A binder for this site on a DUF2288 family protein from Arenicella faces a mixed chemical surface. Aliphatic and aromatic side chains lie among charged groups and exposed backbone, so covering the nonpolar parts risks taking water away from polar groups that then need new partners. The binder here is a nanobody (VHH). All structures are computed, and every binding outcome is inferred from them rather than measured.

Target sequence: MNINEAQSNLVAKLHSETAHCAWRELQRFFAQGKVLVVDPSLDLVSIGVSIAEDDAATLKPLIDAAKISAPSSDLARKWYQDDAELWTLVVAPYVLVQDASREA

Starting nanobody: QVQLQESGGGLVQPGGSLRLSCAASGRTSSIHDMSWFRQAPGKEREFVAVAQKLLGRTFYADSVQGRFTVSRDDAKNTVYLQMNSLKPEDTAVYYCAIDGLGGSVEGYDYWGQGTQVTVSS

The two are predicted to dock like this:
Amino acid sequence: MNINEAQSNLVAKLHSETAHCAWRELQRFFAQGKVLVVDPSLDLVSIGVSIAEDDAATLKPLIDAAKISAPSSDLARKWYQDDAELWTLVVAPYVLVQDASREA
Amino acid sequence: QVQLQESGGGLVQPGGSLRLSCAASGRTSSIHDMSWFRQAPGKEREFVAVAQKLLGRTFYADSVQGRFTVSRDDAKNTVYLQMNSLKPEDTAVYYCAIDGLGGSVEGYDYWGQGTQVTVSS
């Protein structure tokens, strides 16, 4: 299996595992700091691949620019009050979320 | 593949301080989040704090925010919990727990045996 085939398989797997999930159902993960907010400008599956492959070189500049971040208390409160649904992708031990409605 | 050894528990008066340590040994290269949990008698085990590897951030339960500080020394594969302004409500067995990449999101991959912290006059 070549590198392009292995990465394509991982991309397809993570794409199939991406789902809408209510923020209210993610509270236990939020409380444990497991939730990562992915900026709407980024491709959620691509970030999931980078995390699964432990690609620190790709991830560090995005973290430094706050494009991958922990949910702020204000954002978490707003999402809870709004009964927000988020694109959600689990890459253990993390739960990645992305607010699809921010572009509207 | 990872073994956890906690230390630093004991008896302390209210308002006092204690520092817990948890050293990881074995195949430590996959370690990501290093966390503390606690369980008081008759209660469920509850989250206390986490030192996250990816974001380099710390998170705390509301009940300990501002009083407890989690930190980690990756060269020693050790996580610490500095507990200040201790209250009787902090009395519990404290456990460290570690997640690795590819493990479980619903639980922690490795757990220590626990260390007793008792806050009493």
């Amino acid at each position: 299996m070549n590198i392009n085939e292995a990465q394509s398989n991982l991309v397809a797997k993570l794409h199939s595992e991406t789902a809408h999930c209510a923020w209210r159902e993610l509270q236990r993960f939020f409380a444990q700091g497991k939730v990562l907010v992915v900026d709407p400008s980024l491709d959620l599956v691509s970030i999931g691949v980078s995390i699964a492959e432990d690609d620190a070189a790709t991830l560090k500049p995005l973290i430094d620019a706050a494009k991958i971040s922990a949910p702020s208390s204000d954002l978490a409160r707003k999402w809870y009050q709004d009964d927000a649904e988020l694109w959600t992708l689990v890459v253990a031990p993390y739960v990645l979320v992305q607010d699809a409605s921010r572009e509207a | 593949q990872v073994q956890l050894q906690e230390s630093g528990g004991g008896l302390v008066q209210p308002g006092g301080s204690l520092r817990l340590s948890c050293a990881a040994s074995g195949r430590t290269s996959s370690i990501h989040d290093m966390s503390w949990f606690r369980q008081a008698p008759g209660k469920e085990r509850e989250f206390v704090a986490v030192a996250q590897k990816l974001l380099g951030r710390t998170f705390y339960a509301d009940s300990v925010q501002g009083r407890f500080t989690v930190s980690r020394d990756d060269a020693k594969n050790t996580v610490y919990l500095q507990m200040n302004s201790l209250k009787p409500e902090d009395t519990a067995v404290y456990y460290c727990a570690i997640d690795g990449l590819g493990g479980s999101v619903e639980g922690y991959d490795y757990w220590g045996q626990g260390t007793q912290v008792t806050v009493s006059s």

Residues are numbered sequentially along each chain, not by an antibody scheme. In the starting model, H32 and D33 of the nanobody's CDR1 loop hydrogen-bond to target Y94. In CDR2, L54 and L55 cover a nonpolar patch that includes target L36, I51 and I63. CDR3 pairs its G102 backbone with that of target A92, while its D99 and E106 form salt bridges with target K34 and R28, respectively. All replacements are made in the nanobody.

## Variant 1: F59G + Y108W

With F59G + Y108W, predicted binding is essentially unchanged. Binder position 59 loses contact with target G33, while W108 rests on target K34 as the tyrosine did. Binder D33 also loses its hydrogen bond to target Y94. The replacements may each be neutral or may cancel, and the starting design remains the running best.

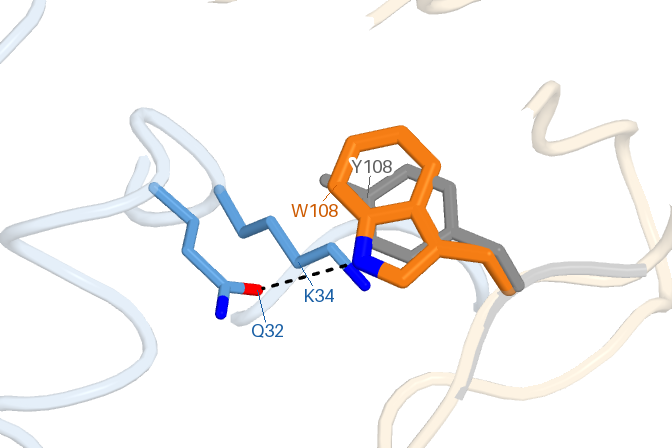
Y108W is shown with the old side chain in gray, the new one in orange, and target Q32 and K34 in blue. Only one of the repeated predictions is pictured each time, with dashes for its possible hydrogen bonds; a bond that most other predictions lack is treated as absent in the text.

## Variant 2: L55W + G107Y

L55W + G107Y is predicted to destabilize the complex severely. Beforehand, binder L55 lies against target L36, I63 and I68 through A70, and G107 grazes target K34. The variant cannot be placed reliably on the target, so crowding by either larger side chain is only a plausible explanation.

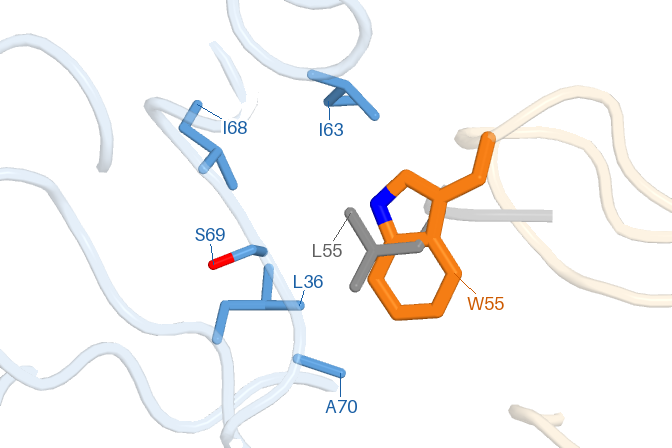
L55W is shown with target L36, I63, I68, S69 and A70.

## Variant 3: S104G + Y108W

S104G + Y108W is predicted to be tolerated, without displacing the running best. Binder position 104 remains peripheral. W108 keeps the contact with target K34 and adds a hydrogen bond to target Q32, which illustrates that an extra modelled bond need not bring a net gain.

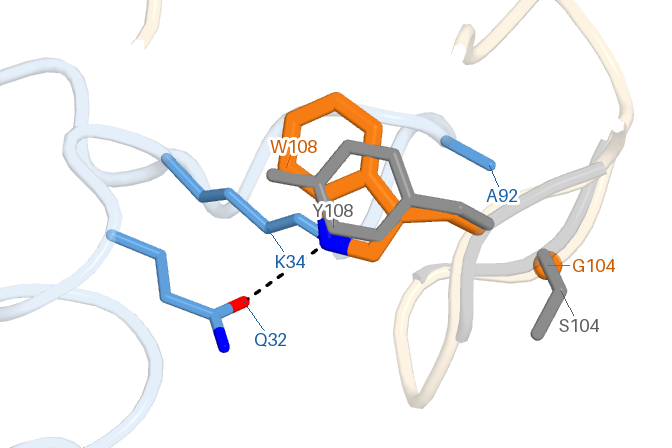
Y108W + S104G appears with target Q32, K34 and A92.

## Variant 4: Q52V

Computed binding goes up sharply with Q52V. In CDR2, the glutamine's hydrogen bond to the backbone of target G33 gives way to valine packing against target Y94. Binder D33 now also packs against that ring, and binder L54 reaches target L36. A compact nonpolar group probably suits this spot better than an amide, which is costly to remove from water. This variant becomes the running best.

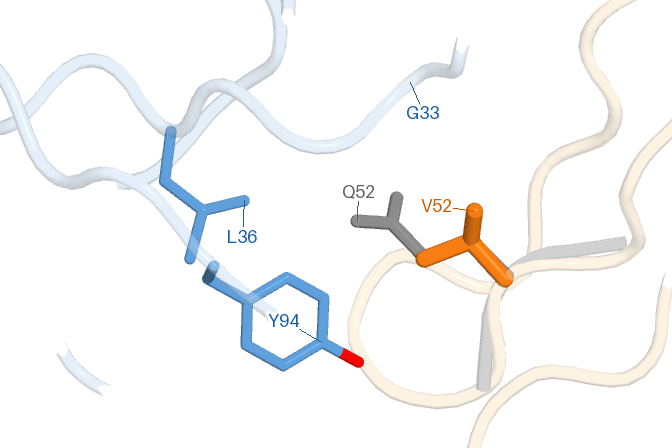
Q52V is drawn with target G33, L36 and Y94.

## Variant 5: L54H + Y108D

Predicted binding is greatly reduced by L54H + Y108D. In the running best, binder L54 contacts target L36, I51, I63 and Y94, and Y108 lies on target K34. No dependable arrangement emerges for the variant. A polar histidine may fit poorly in that oily patch, but losing the tyrosine ring could also matter.

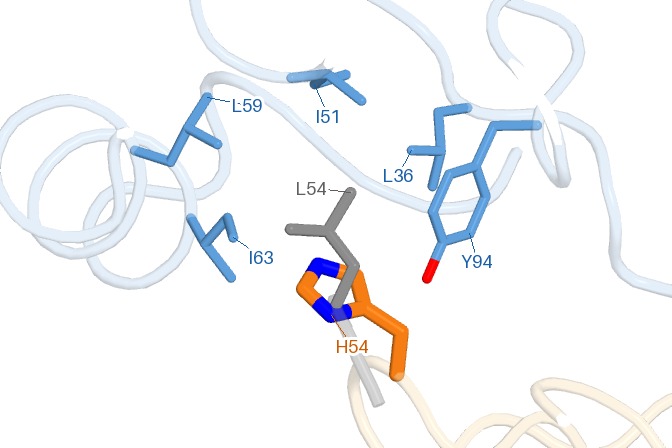
L54H is shown with target L36, I51, L59, I63 and Y94.

## Variant 6: R57W

R57W is predicted to be strongly damaging. The CDR2 arginine only brushes target A70, whereas tryptophan spreads over target L36, I63 and I68 through A70. Meanwhile binder L54 loses target L36 and Y94, and binder L55 loses target S69. The indole appears to compete for surface that its neighbours already use.

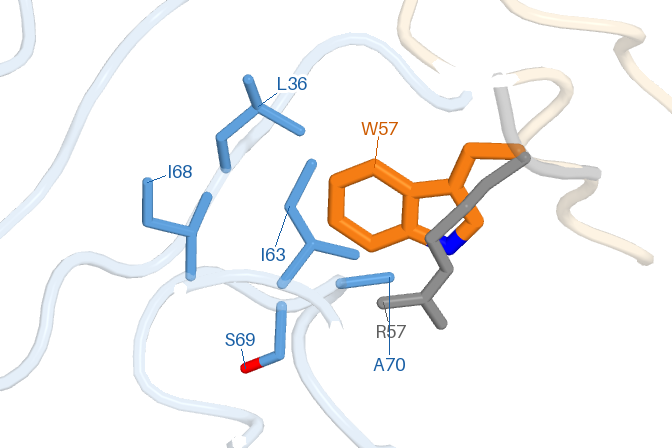
R57W is shown with target L36, I63, I68, S69 and A70, with the old binder laid onto the new pose.

## Variant 7: L55I + D99S

L55I + D99S is predicted to stabilize the complex. Binder I55 keeps target L36 and A70 and exchanges target S69 for the more hydrophobic I63. S99 touches target P93, as the aspartate did. Binder H32 gains packing, and L54 a backbone hydrogen bond, with target Y94, although L54 leaves target L36. Better nonpolar fit or removal of a partly buried charge could be responsible. Both replacements enter the running best.

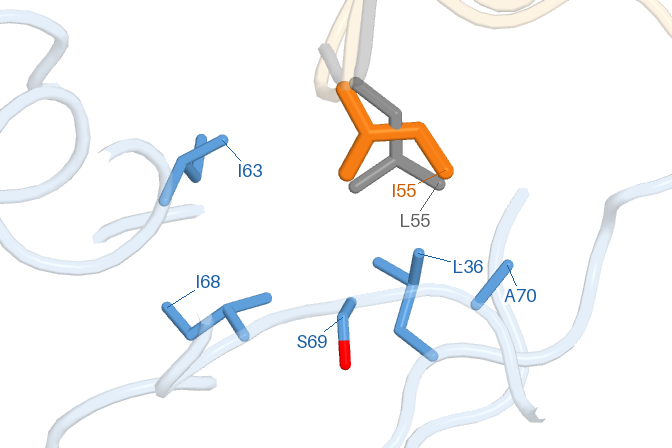
L55I appears with target L36, I63, I68, S69 and A70.

## Variant 8: V52S + L101W

Computed binding goes down steeply with V52S + L101W. Before the change, binder V52 lies against target G33 and Y94, and L101 in CDR3 against target I51 and D54. The variant yields no trustworthy complex. Serine may offer too little nonpolar surface, tryptophan may be too bulky, or both.

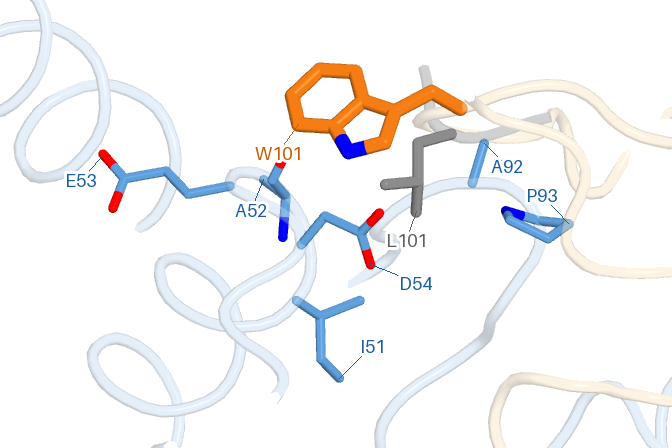
L101W is shown with target I51, A52, E53, D54, A92 and P93, with the variant laid onto the earlier design's pose.

## Variant 9: F59L

F59L reduces predicted binding. The CDR2 phenylalanine now spans target G33 and A70, but leucine reaches only G33. Binder V50 also loses target Q32, and binder V52 loses target Y94. The ring may support nearby packing in this design, although its removal is tolerated in variant 1, on a different background and alongside Y108W.

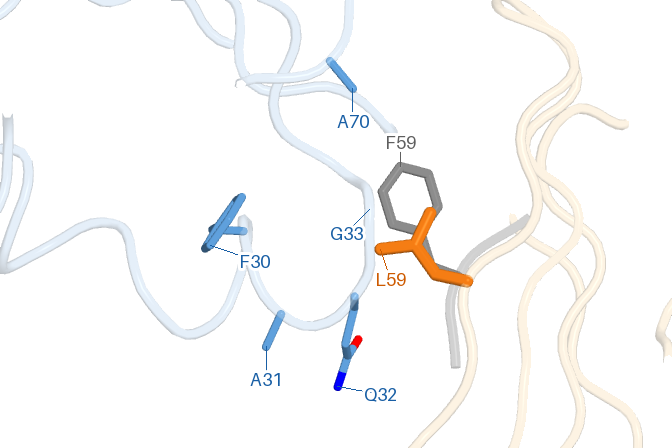
F59L is drawn with target F30, A31, Q32, G33 and A70.

## Variant 10: S99F

The replacement S99F is predicted to destabilize the complex greatly. Phenylalanine retains the contact with target P93 and adds one with target K34, but the backbone of binder G107 loses its hydrogen bond to that lysine. Packing of binder H32 on target Y94 and of binder V50 on target Q32 also disappears. The ring seems to fit only by displacing its surroundings.

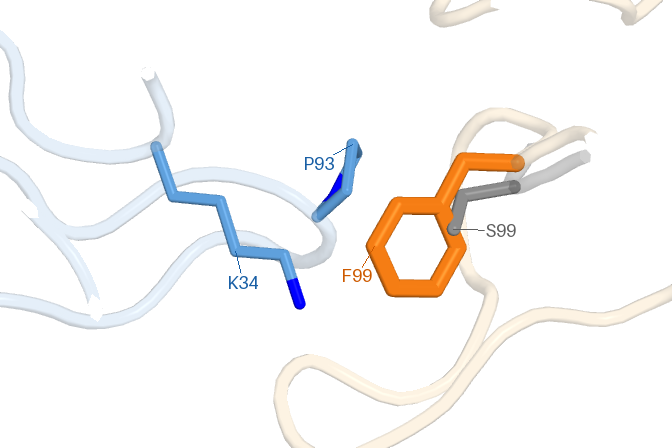
S99F is shown with target K34 and P93.

## Variant 11: L101F + S104L

With L101F + S104L, computed binding goes down. Binder F101 touches target A52 instead of I51 and D54, while position 104 stays at the margin. Binder H32 loses its hydrogen bond to target D54 and its packing on target Y94. A flat ring may fit less well than leucine at 101, but the pair leaves the cause open.

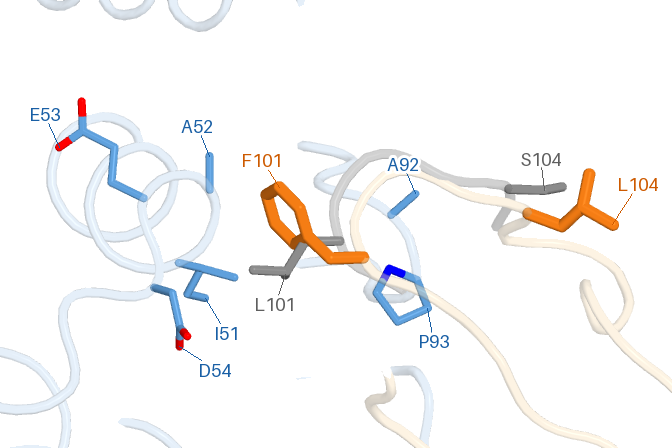
L101F + S104L appears with target I51, A52, E53, D54, A92 and P93.

## Variant 12: V52A

V52A is predicted to be damaging. Alanine does not maintain valine's contacts with target G33 and Y94, and binder D33 also lets go of that tyrosine. Since this replacement comes alone, it suggests that binder position 52 needs sufficient size as well as nonpolar character.

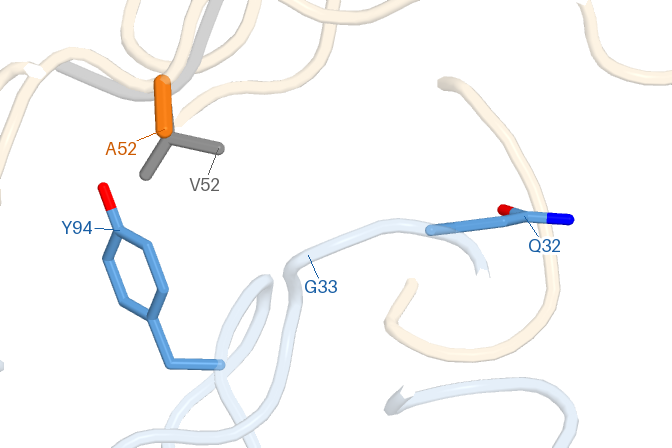
V52A is drawn with target Q32, G33 and Y94.

## Variant 13: R57N + L101G

R57N + L101G leaves predicted binding much reduced. Binder position 57 just skims target A70 with either side chain. Glycine at 101 gives up the packing on target I51 and D54, and binder H32 loses its hydrogen bonds to target D54 and Y94. The missing leucine is the likelier cause, though it is not tested alone.

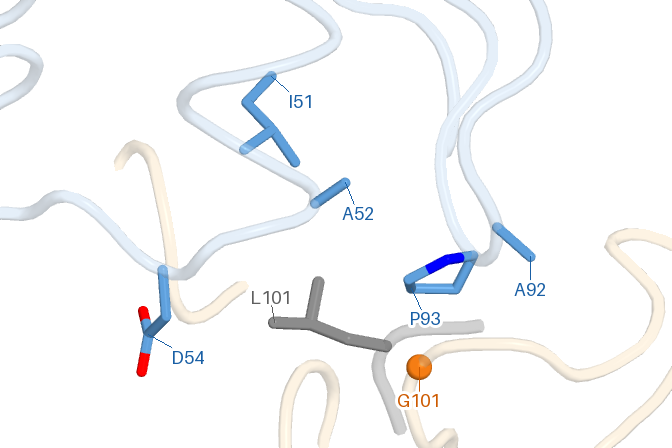
L101G is shown with target I51, A52, D54, A92 and P93.

## Variant 14: F59I + L101S

F59I + L101S is predicted to be highly damaging. Binder I59 still reaches target G33 and A70, but S101 makes no lasting contact, and binder H32 again loses its hydrogen bonds. This repetition suggests that L101 helps hold CDR1 against the target. The replacement at 59 may contribute too, given variant 9.

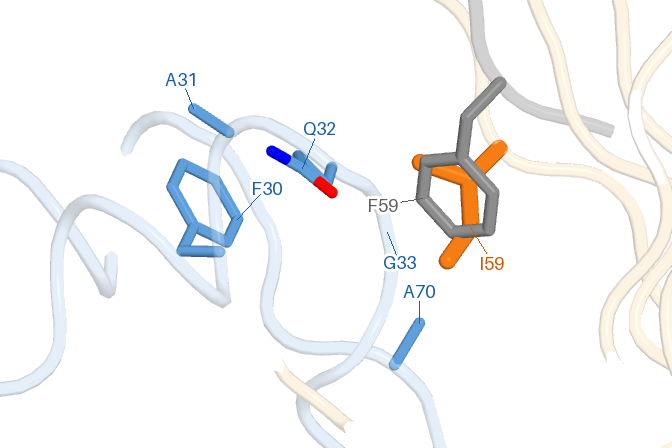
F59I appears with target F30, A31, Q32, G33 and A70.

## Variant 15: V52I

Predicted binding is about the same with V52I. Isoleucine covers target G33 and Y94 as valine does, while nearby interactions lapse, including the backbone hydrogen bond from binder L54 to target Y94. The extra carbon apparently fits without benefit, and the running best keeps valine.

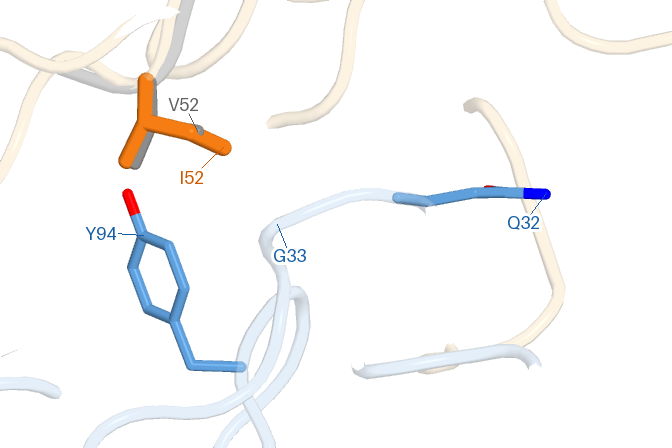
V52I is shown with target Q32, G33 and Y94.

## Variant 16: D33L + G100L

D33L + G100L is predicted to be advantageous. Binder position 33 trades its hydrogen bond and packing with target Y94 for contact with target K34 and P93. Leucine plausibly suits the proline ring and the hydrocarbon stem of lysine. Binder L100, like the glycine, only grazes target A92 and P93, but it could help by restricting CDR3. Neither replacement can be credited alone, and both join the running best.

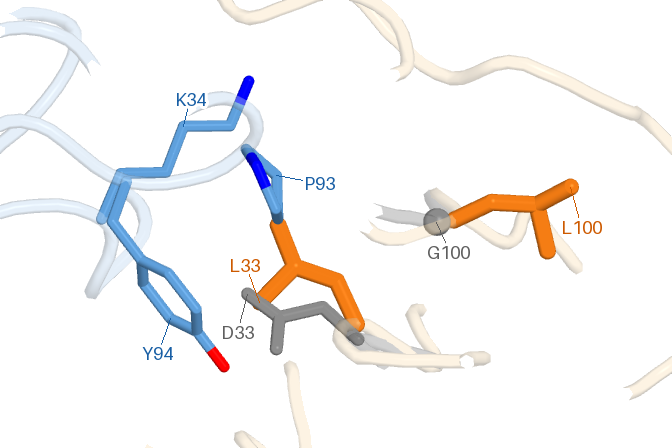
D33L + G100L is drawn with target K34, P93 and Y94.

## Variant 17: G103L + G107A

Computed binding holds roughly level with G103L + G107A. Binder position 103 remains in marginal contact with target A92, and position 107 loses its backbone hydrogen bond to target K34. The contacts do not show why that loss is tolerated. Neither replacement is carried forward.

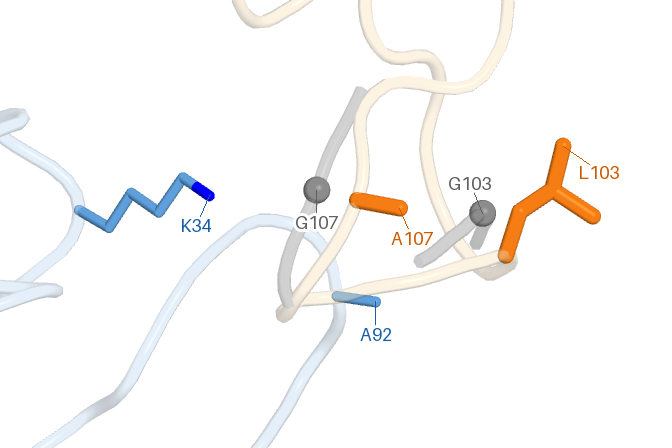
G103L + G107A is shown with target K34 and A92.

## Variant 18: H32A

H32A is predicted to be tolerated, leaving the running best in place. Alanine forfeits the hydrogen bonds to target D54 and Y94 but still packs against target P93 and Y94, while binder L101 shifts contact from target A52 to Y94. Loss of the histidine's bonds in earlier variants may therefore be a symptom of disturbed packing more than a cause of weaker predicted binding.

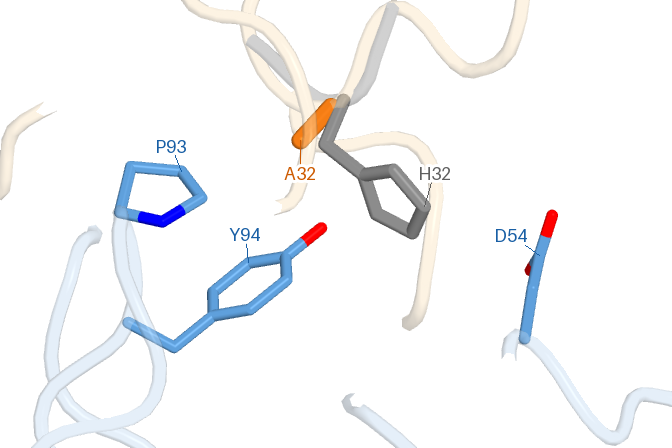
H32A appears with target D54, P93 and Y94.

## The resulting design

The best design overall is variant 16, which carries D33L + Q52V + L55I + D99S + G100L. Its predicted binding is greatly improved over the start, and its interface is modelled with confidence.

Final sequence: QVQLQESGGGLVQPGGSLRLSCAASGRTSSIHLMSWFRQAPGKEREFVAVAVKLIGRTFYADSVQGRFTVSRDDAKNTVYLQMNSLKPEDTAVYYCAISLLGGSVEGYDYWGQGTQVTVSS

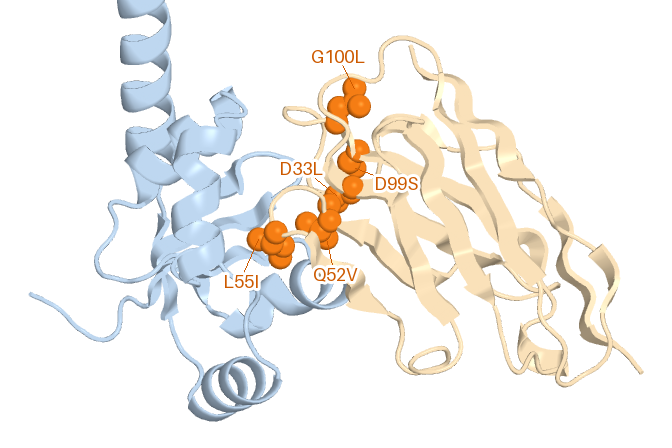
The whole final complex shows the target in pale blue and the binder in pale orange, with side chains that differ from the start as orange spheres.

## What the target asks of a binder

The predictions favor medium-sized aliphatic side chains around target Y94, P93 and the adjoining nonpolar patch. The clearest case is binder position 52, where valine or isoleucine serves better than alanine or glutamine. Binder L33, L54, I55 and L101 extend this packing, though the evidence for each comes from paired replacements. In the improved background, phenylalanine is preferred to leucine at binder position 59, and small serine is much preferred to phenylalanine at 99.

Around this core, the favored design keeps binder G102 paired with the backbone of target A92, V105 on target F29 and V90, and E106 bridged to target R28, none of which is tested by replacement. At binder position 108, either tyrosine or tryptophan appears able to cover target K34.

The predictions argue against tryptophan at binder position 57 and, less directly, against polar groups at 52 or 54, tryptophan at 55, and either shrinking L101 or making it aromatic. They favor side chains that fill the available nonpolar space without dislodging their neighbours, while several individual hydrogen bonds appear dispensable.